Heavy and light chain mutations on an antibody Fv against Sphingomonas 2-oxoglutarate dehydrogenase E1

The binder covers a helical surface of the target that carries several arginines, a glutamate, a small greasy patch and two glycine-rich loops. The target is the 2-oxoglutarate dehydrogenase E1 component from Sphingomonas, possibly only one domain of it, and the binder is an antibody Fv. All structures and binding outcomes here are computed, not measured.

Target sequence: MKLVDYLEAHSLTHEQFAGILGCSQPTVTRFVHGIRRPSRFLMRRIAEATGGVVTPNDFLDESPPPFQDPPRRHRRTAPGMATA

Starting design, heavy then light chain: VH: EVQLQESGPSLVKPSQTLSLTCSVTGDSVTRGSWSWIRKFPGNKLEYMGYIYSDGYIYYHPSLKSRISITRDTSKNQHYLQLSSVTTEDTATYYCANDLTGYWGEGTLVTVSA VL: DIVLTQSPATLSVTPGDSVSLSCRASQSIFLQLHWYQQKSHESPRLLIKYASTLQSGIPSRFSGSGSGTDFTLSINSVETEDFGMYFCQQSYDESRTFGGGTKLEIK

Numbering runs sequentially along each chain. In the starting model, the heavy chain sits over target Arg40 and Arg44: Tyr50, Tyr52 and Tyr56 pack there, and Asp54 forms a salt bridge with Arg44. Heavy Leu99 lies against target Glu48, Gly51 and Gly52. The light chain covers target Gly19, Ile20 and Gly22 with Phe30, Leu31 and Gln32, while its Arg96 pairs with target Glu48. Each round below mutates the incumbent, the best design so far.

Round 1 takes light Phe30 to Arg. Phe30, in CDR-L1, packs on target Gly22. The mutation is predicted to impair binding, and the incumbent stays. The model finds no reliable position for Arg30, so the contacts leave the cause open.

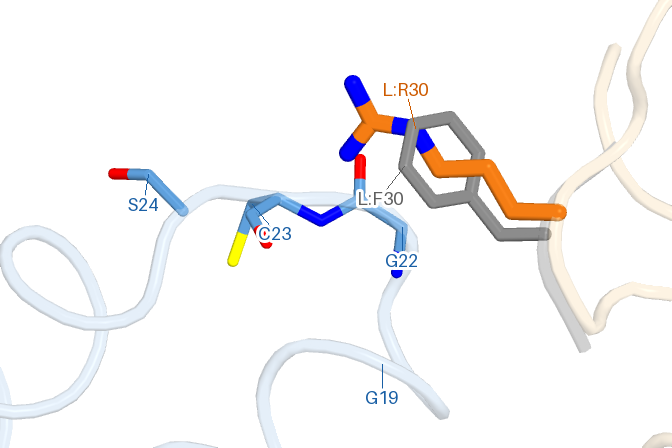
Light Phe30 to Arg, laid onto the earlier design's pose, with the old side chain in gray, the new one in orange and target Gly19, Gly22, Cys23 and Ser24 in blue. These views use one predicted model apiece and draw its polar contacts as dashes; only those that persist from model to model count as bonds in the text.

Round 2 pairs heavy Tyr52 to Trp with light Tyr92 to Lys. Tyr52, in CDR-H2, packs on target Arg44; Tyr92, in CDR-L3, packs on target Arg45 and hydrogen-bonds to it through its own backbone. The double mutant is predicted to bind better and becomes the incumbent. Trp52 still packs on Arg44. Lys92 keeps the backbone hydrogen bond but brings a positive charge near Arg45, which should not help in itself. The contacts don't explain the gain, and the two mutations can't be separated.

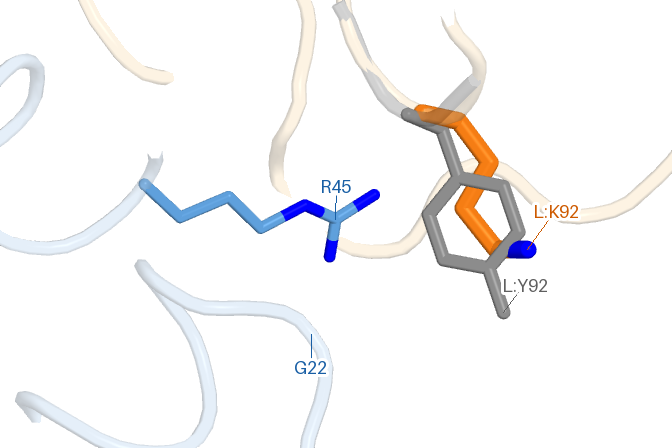
Light Tyr92 to Lys, with target Gly22 and Arg45.

Round 3 combines four mutations: heavy Trp52 back to Tyr, heavy Asp98 to Asn, light Gln32 to Ala and light Arg96 to Pro. Trp52 packs on target Arg44, Asp98 sits close to the like-charged Glu48, Gln32 hydrogen-bonds to the backbone of Ile20, and Arg96 forms a salt bridge with Glu48. Together they are predicted to weaken binding, so the incumbent stands. Tyr52 still packs on Arg44, but Ala32 makes only marginal contact and Pro96 makes no lasting one. Losing the Arg96 charge pair and the Gln32 hydrogen bond probably contributes, though the round can't apportion the blame.

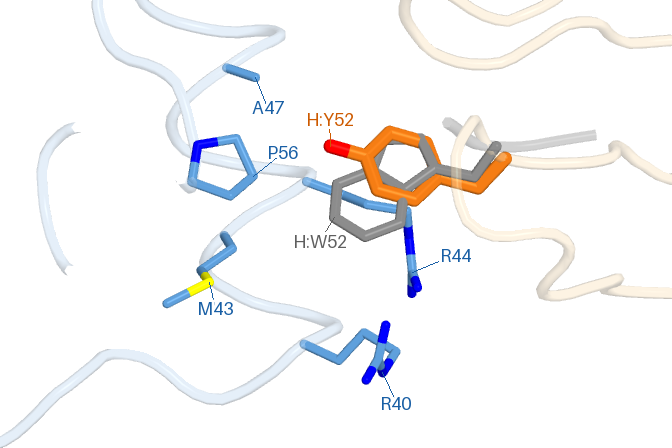
Heavy Trp52 to Tyr, with target Arg40, Met43, Arg44, Ala47 and Pro56.

Round 4 makes one mutation, heavy Leu99 to Trp. Leu99, in CDR-H3, packs on target Ala47, Glu48 and Gly51. The modelled interaction gets stronger, and this design is the new incumbent. Trp99 keeps those contacts and adds Gly52, while heavy Arg31 gains a hydrogen bond to the backbone of Gly51. The likely reason is size: a large aromatic ring covers more of this surface than leucine does.

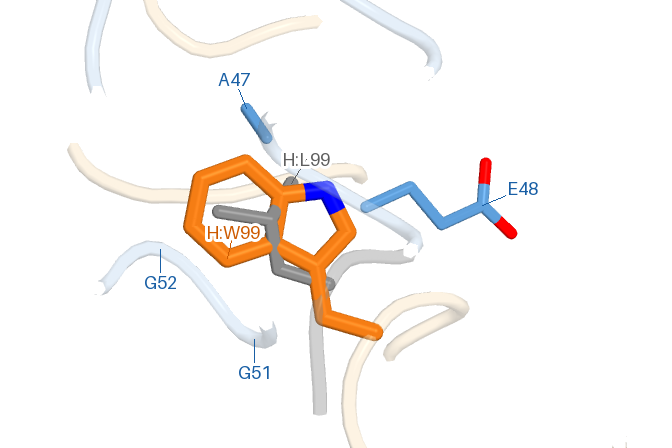
Heavy Leu99 to Trp, with target Ala47, Glu48, Gly51 and Gly52.

Round 5 returns to the same position with heavy Trp99 to Asn, which replaces the ring packed on target Ala47, Glu48, Gly51 and Gly52. Predicted binding becomes far worse, and the incumbent is kept. Asn99 touches only Glu48, and the Arg31 hydrogen bond to Gly51 disappears. A small polar side chain probably can't replace the surface that tryptophan buries.

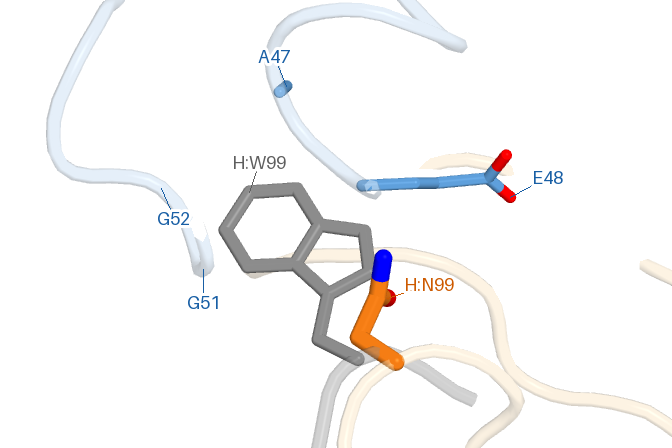
Heavy Trp99 to Asn, with target Ala47, Glu48, Gly51 and Gly52.

Round 6 takes light Tyr50 to Asn. Tyr50, in CDR-L2, packs on target Ile20 and Ala49. The mutation is predicted to bind worse, and the incumbent remains. Asn50 itself keeps both contacts and adds a hydrogen bond to the backbone of Ala49. The whole pose shifts, however, and heavy Asp54 loses its salt bridge with target Arg44; that lost charge pair may outweigh the local gain.

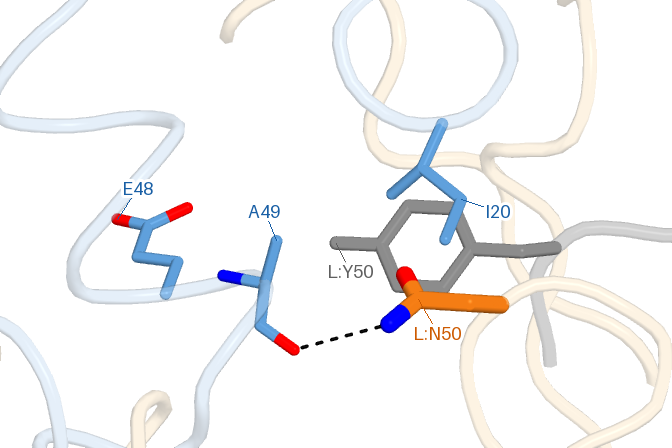
Light Tyr50 to Asn, with target Ile20, Glu48 and Ala49.

Round 7 joins heavy Tyr56 to Phe with heavy Trp99 to Ser. Tyr56 packs on target Arg44, and Trp99 covers Ala47, Glu48, Gly51 and Gly52. The pair is predicted to impair binding severely, so the incumbent is unchanged. Phe56 now packs on Arg40, Ser99 reaches only Ala47, and the pose shifts, again without the Asp54 salt bridge. The shrunken contact at position 99 is a plausible cause, but Phe56 is not tested alone.

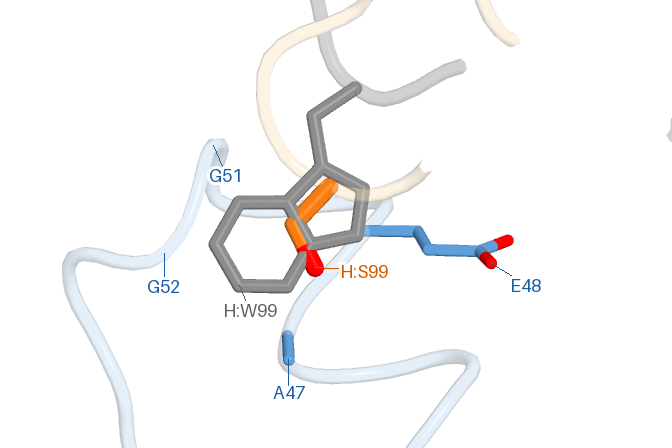
Heavy Trp99 to Ser, with target Ala47, Glu48, Gly51 and Gly52.

Round 8 combines heavy Asp98 to Asn with light Phe30 to Arg. Asp98 has only a fringe contact with target Glu48, and Phe30 packs on Gly22. Predicted binding is about level with the incumbent, which is retained. Arg30 now hydrogen-bonds to the backbone of target Cys23, and light Gln32 gains a hydrogen bond to Arg45, while heavy Arg31 loses its bond to Gly51. These gains and losses may roughly cancel.

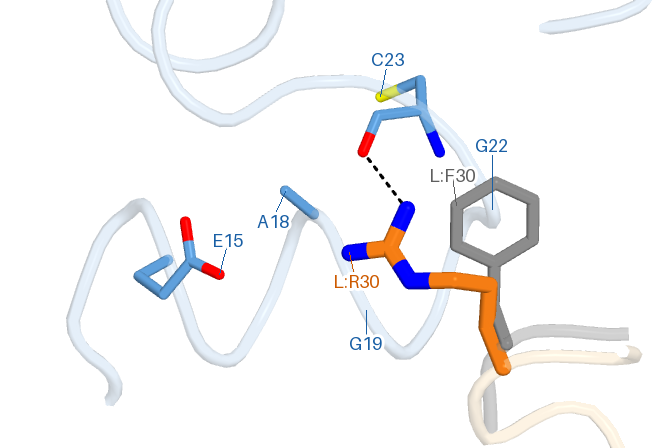
Light Phe30 to Arg, with target Glu15, Ala18, Gly19, Gly22 and Cys23.

Round 9 carries four mutations: heavy Tyr56 to Asp, heavy Asp98 to Asn, light Phe30 to Arg and light Tyr50 to Asn. Tyr56 packs on target Arg44, Asp98 grazes Glu48, Phe30 packs on Gly22, and Tyr50 packs on Ile20 and Ala49. The combination is predicted to improve binding and takes over as the incumbent. Asp56 forms salt bridges with Arg40 and Arg44, Asn98 packs on Glu48, Arg30 packs on Gly19 and hydrogen-bonds to the backbone of Cys23, and Asn50 hydrogen-bonds to the backbone of Ala49. An acid facing two arginines is the clearest candidate for the gain, but no single mutation is isolated.

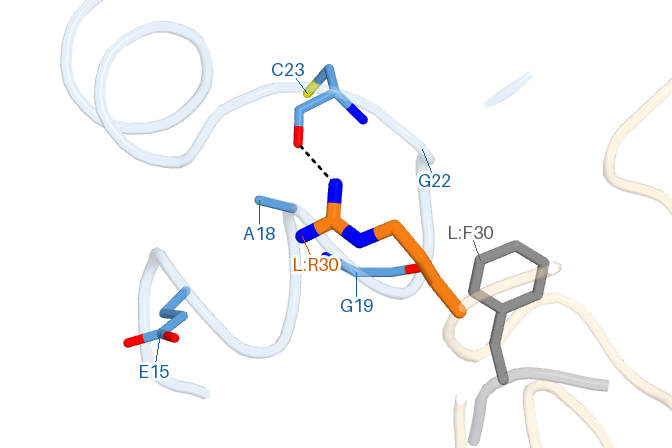
Light Phe30 to Arg, with target Glu15, Ala18, Gly19, Gly22 and Cys23.

Round 10 changes two CDR-L1 residues, light Arg30 to Tyr and light Gln32 to Leu. Arg30 packs on target Gly19 and hydrogen-bonds to the backbone of Cys23; Gln32 packs on Ile20 and hydrogen-bonds to the backbones of Ile20 and Leu21. The modelled interaction gets much weaker, leaving the incumbent in place. Tyr30 packs on Gly22 and Leu32 on Ile20 and Arg45, but neither restores the lost side-chain hydrogen bonds. That loss of polar contacts probably matters, in proportions unknown.

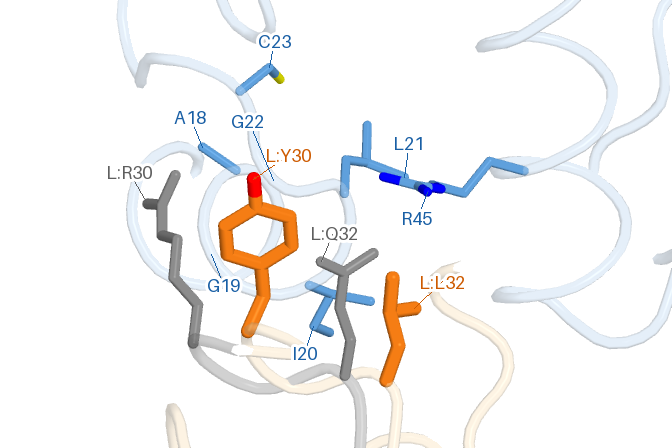
Light Arg30 to Tyr and light Gln32 to Leu, with target Ala18, Gly19, Ile20, Leu21, Gly22, Cys23 and Arg45.

Round 11 takes light Ser91 to Arg. Ser91, in CDR-L3, hydrogen-bonds to target Arg45 through its backbone. The mutation is predicted to leave binding essentially unchanged, and the incumbent holds. Arg91 forms a salt bridge with Glu48 in place of the Arg45 contact, so one polar interaction may simply be traded for another.

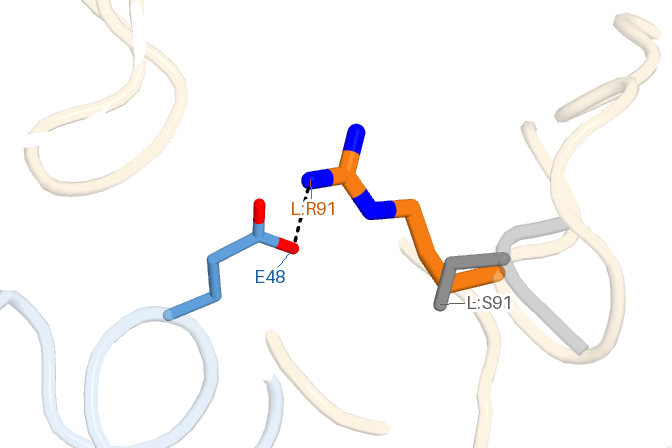
Light Ser91 to Arg, with target Glu48.

Round 12 takes heavy Ile57 to Thr, in CDR-H2, where Ile57 has no lasting contact with the target. No real change in binding is predicted, and the incumbent stays. Thr57 has no lasting contact either, which fits the flat result.

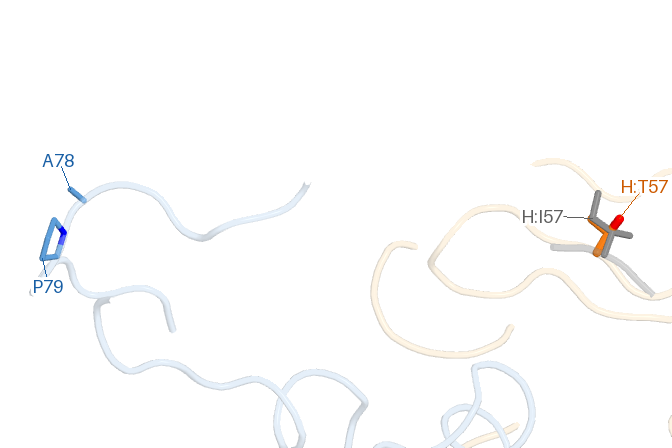
Heavy Ile57 to Thr, with target Ala78 and Pro79.

Round 13 pairs heavy Trp52 to Asp with heavy Ile57 to Val. Trp52 packs on target Arg44 and Glu48, while Ile57 makes no steady contact. The pair is predicted to bind far worse, and the incumbent survives. Neither new side chain is placed reliably. Loss of the aromatic ring at position 52 may be responsible, but this is tentative.

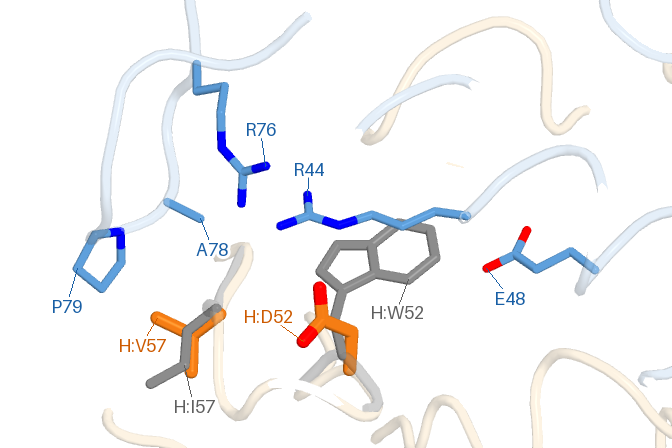
Heavy Trp52 to Asp and heavy Ile57 to Val, laid onto the earlier design's pose, with target Arg44, Glu48, Arg76, Ala78 and Pro79.

Round 14 combines heavy Trp99 to Ser with light Leu31 to Met. Trp99 packs on target Ala47, Glu48, Gly51, Gly52 and Thr55; Leu31 packs on Gly19 and Ile20 and shares a backbone hydrogen bond with Gly19. The double mutant is predicted to weaken binding greatly, so the incumbent is not replaced. Met31 keeps all of its predecessor's contacts, whereas Ser99 retains only Gly51. The lost bulk at position 99 is the likelier cause.

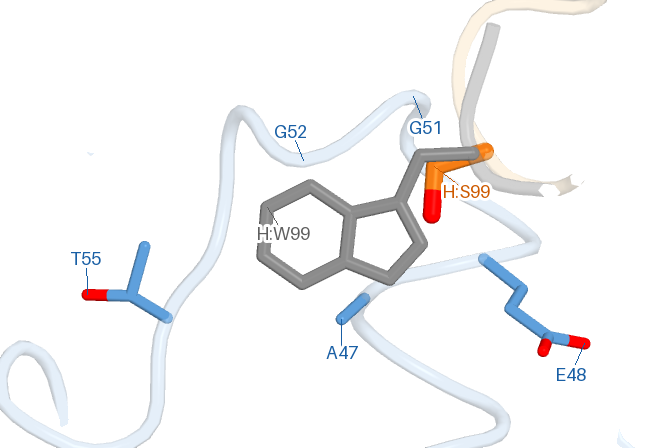
Heavy Trp99 to Ser, with target Ala47, Glu48, Gly51, Gly52 and Thr55.

Round 15 brings heavy Trp52 back to Tyr together with light Thr53 to Ile. Trp52 packs on target Arg44 and Glu48; Thr53, in CDR-L2, has no steady contact. The pair is predicted to strengthen binding and becomes the incumbent. Tyr52 keeps Arg44 but not Glu48, and Ile53 now packs on target Leu12. That new greasy contact may help, although the two mutations are not separated.

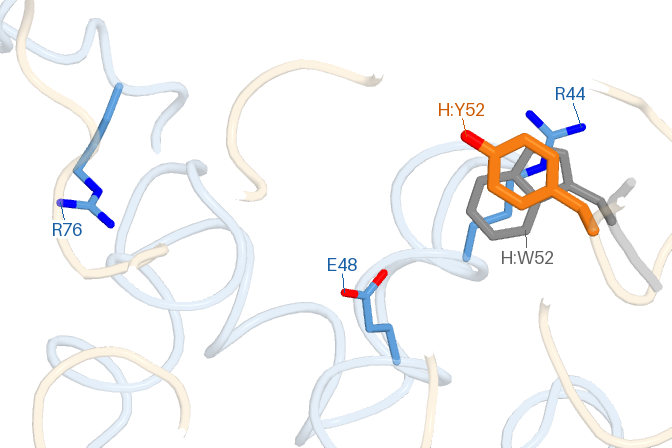
Heavy Trp52 to Tyr, with target Arg44, Glu48 and Arg76.

The round 15 design is the overall best, and it is predicted to bind far better than the starting design. It differs from the start by heavy Tyr56 to Asp, Asp98 to Asn and Leu99 to Trp, and by light Phe30 to Arg, Tyr50 to Asn, Thr53 to Ile and Tyr92 to Lys.

Best design, heavy then light chain: VH: EVQLQESGPSLVKPSQTLSLTCSVTGDSVTRGSWSWIRKFPGNKLEYMGYIYSDGDIYYHPSLKSRISITRDTSKNQHYLQLSSVTTEDTATYYCANNWTGYWGEGTLVTVSA VL: DIVLTQSPATLSVTPGDSVSLSCRASQSIRLQLHWYQQKSHESPRLLIKNASILQSGIPSRFSGSGSGTDFTLSINSVETEDFGMYFCQQSKDESRTFGGGTKLEIK

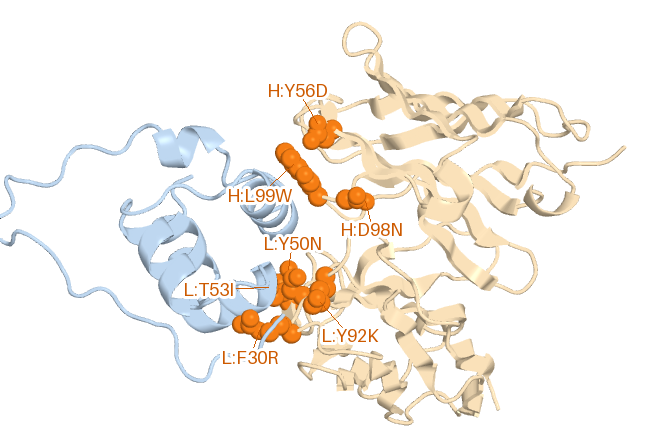
The whole final complex, with the target in pale blue, the binder in pale orange and the side chains that differ from the start as orange spheres.

What this target wants, as far as the predictions go, is first a large aromatic at heavy 99, over Ala47, Glu48 and the Gly51-Gly52 loop. This is the best-supported lesson: Trp beats Leu, Asn alone is far worse, and both combinations containing Ser are far worse. The target's Arg40 and Arg44 favor acids at heavy 54 and 56, though Asp56 is tested only in company. Acid is not welcome everywhere nearby: heavy 52 seems to want an aromatic, with Tyr and Trp both found in improved designs and Asp in a far worse one.

On the light chain, the predictions favor keeping Gln32 for its hydrogen bond to the Ile20 backbone and Arg96 for its salt bridge with Glu48, since the combinations that replace them do worse. Position 53 appears to suit a greasy side chain against Leu12. Positions 30 and 50 depend on context: Arg30 and Asn50 each do worse when first tried alone, yet both belong to the improved round 9 combination, so neither is a safe change by itself. Lys92 comes with a gain that its contacts don't explain. The main things to avoid are small polar residues at heavy 99 and the loss of light-chain polar contacts, while a mutation at heavy 57, which has no steady contact, offers little.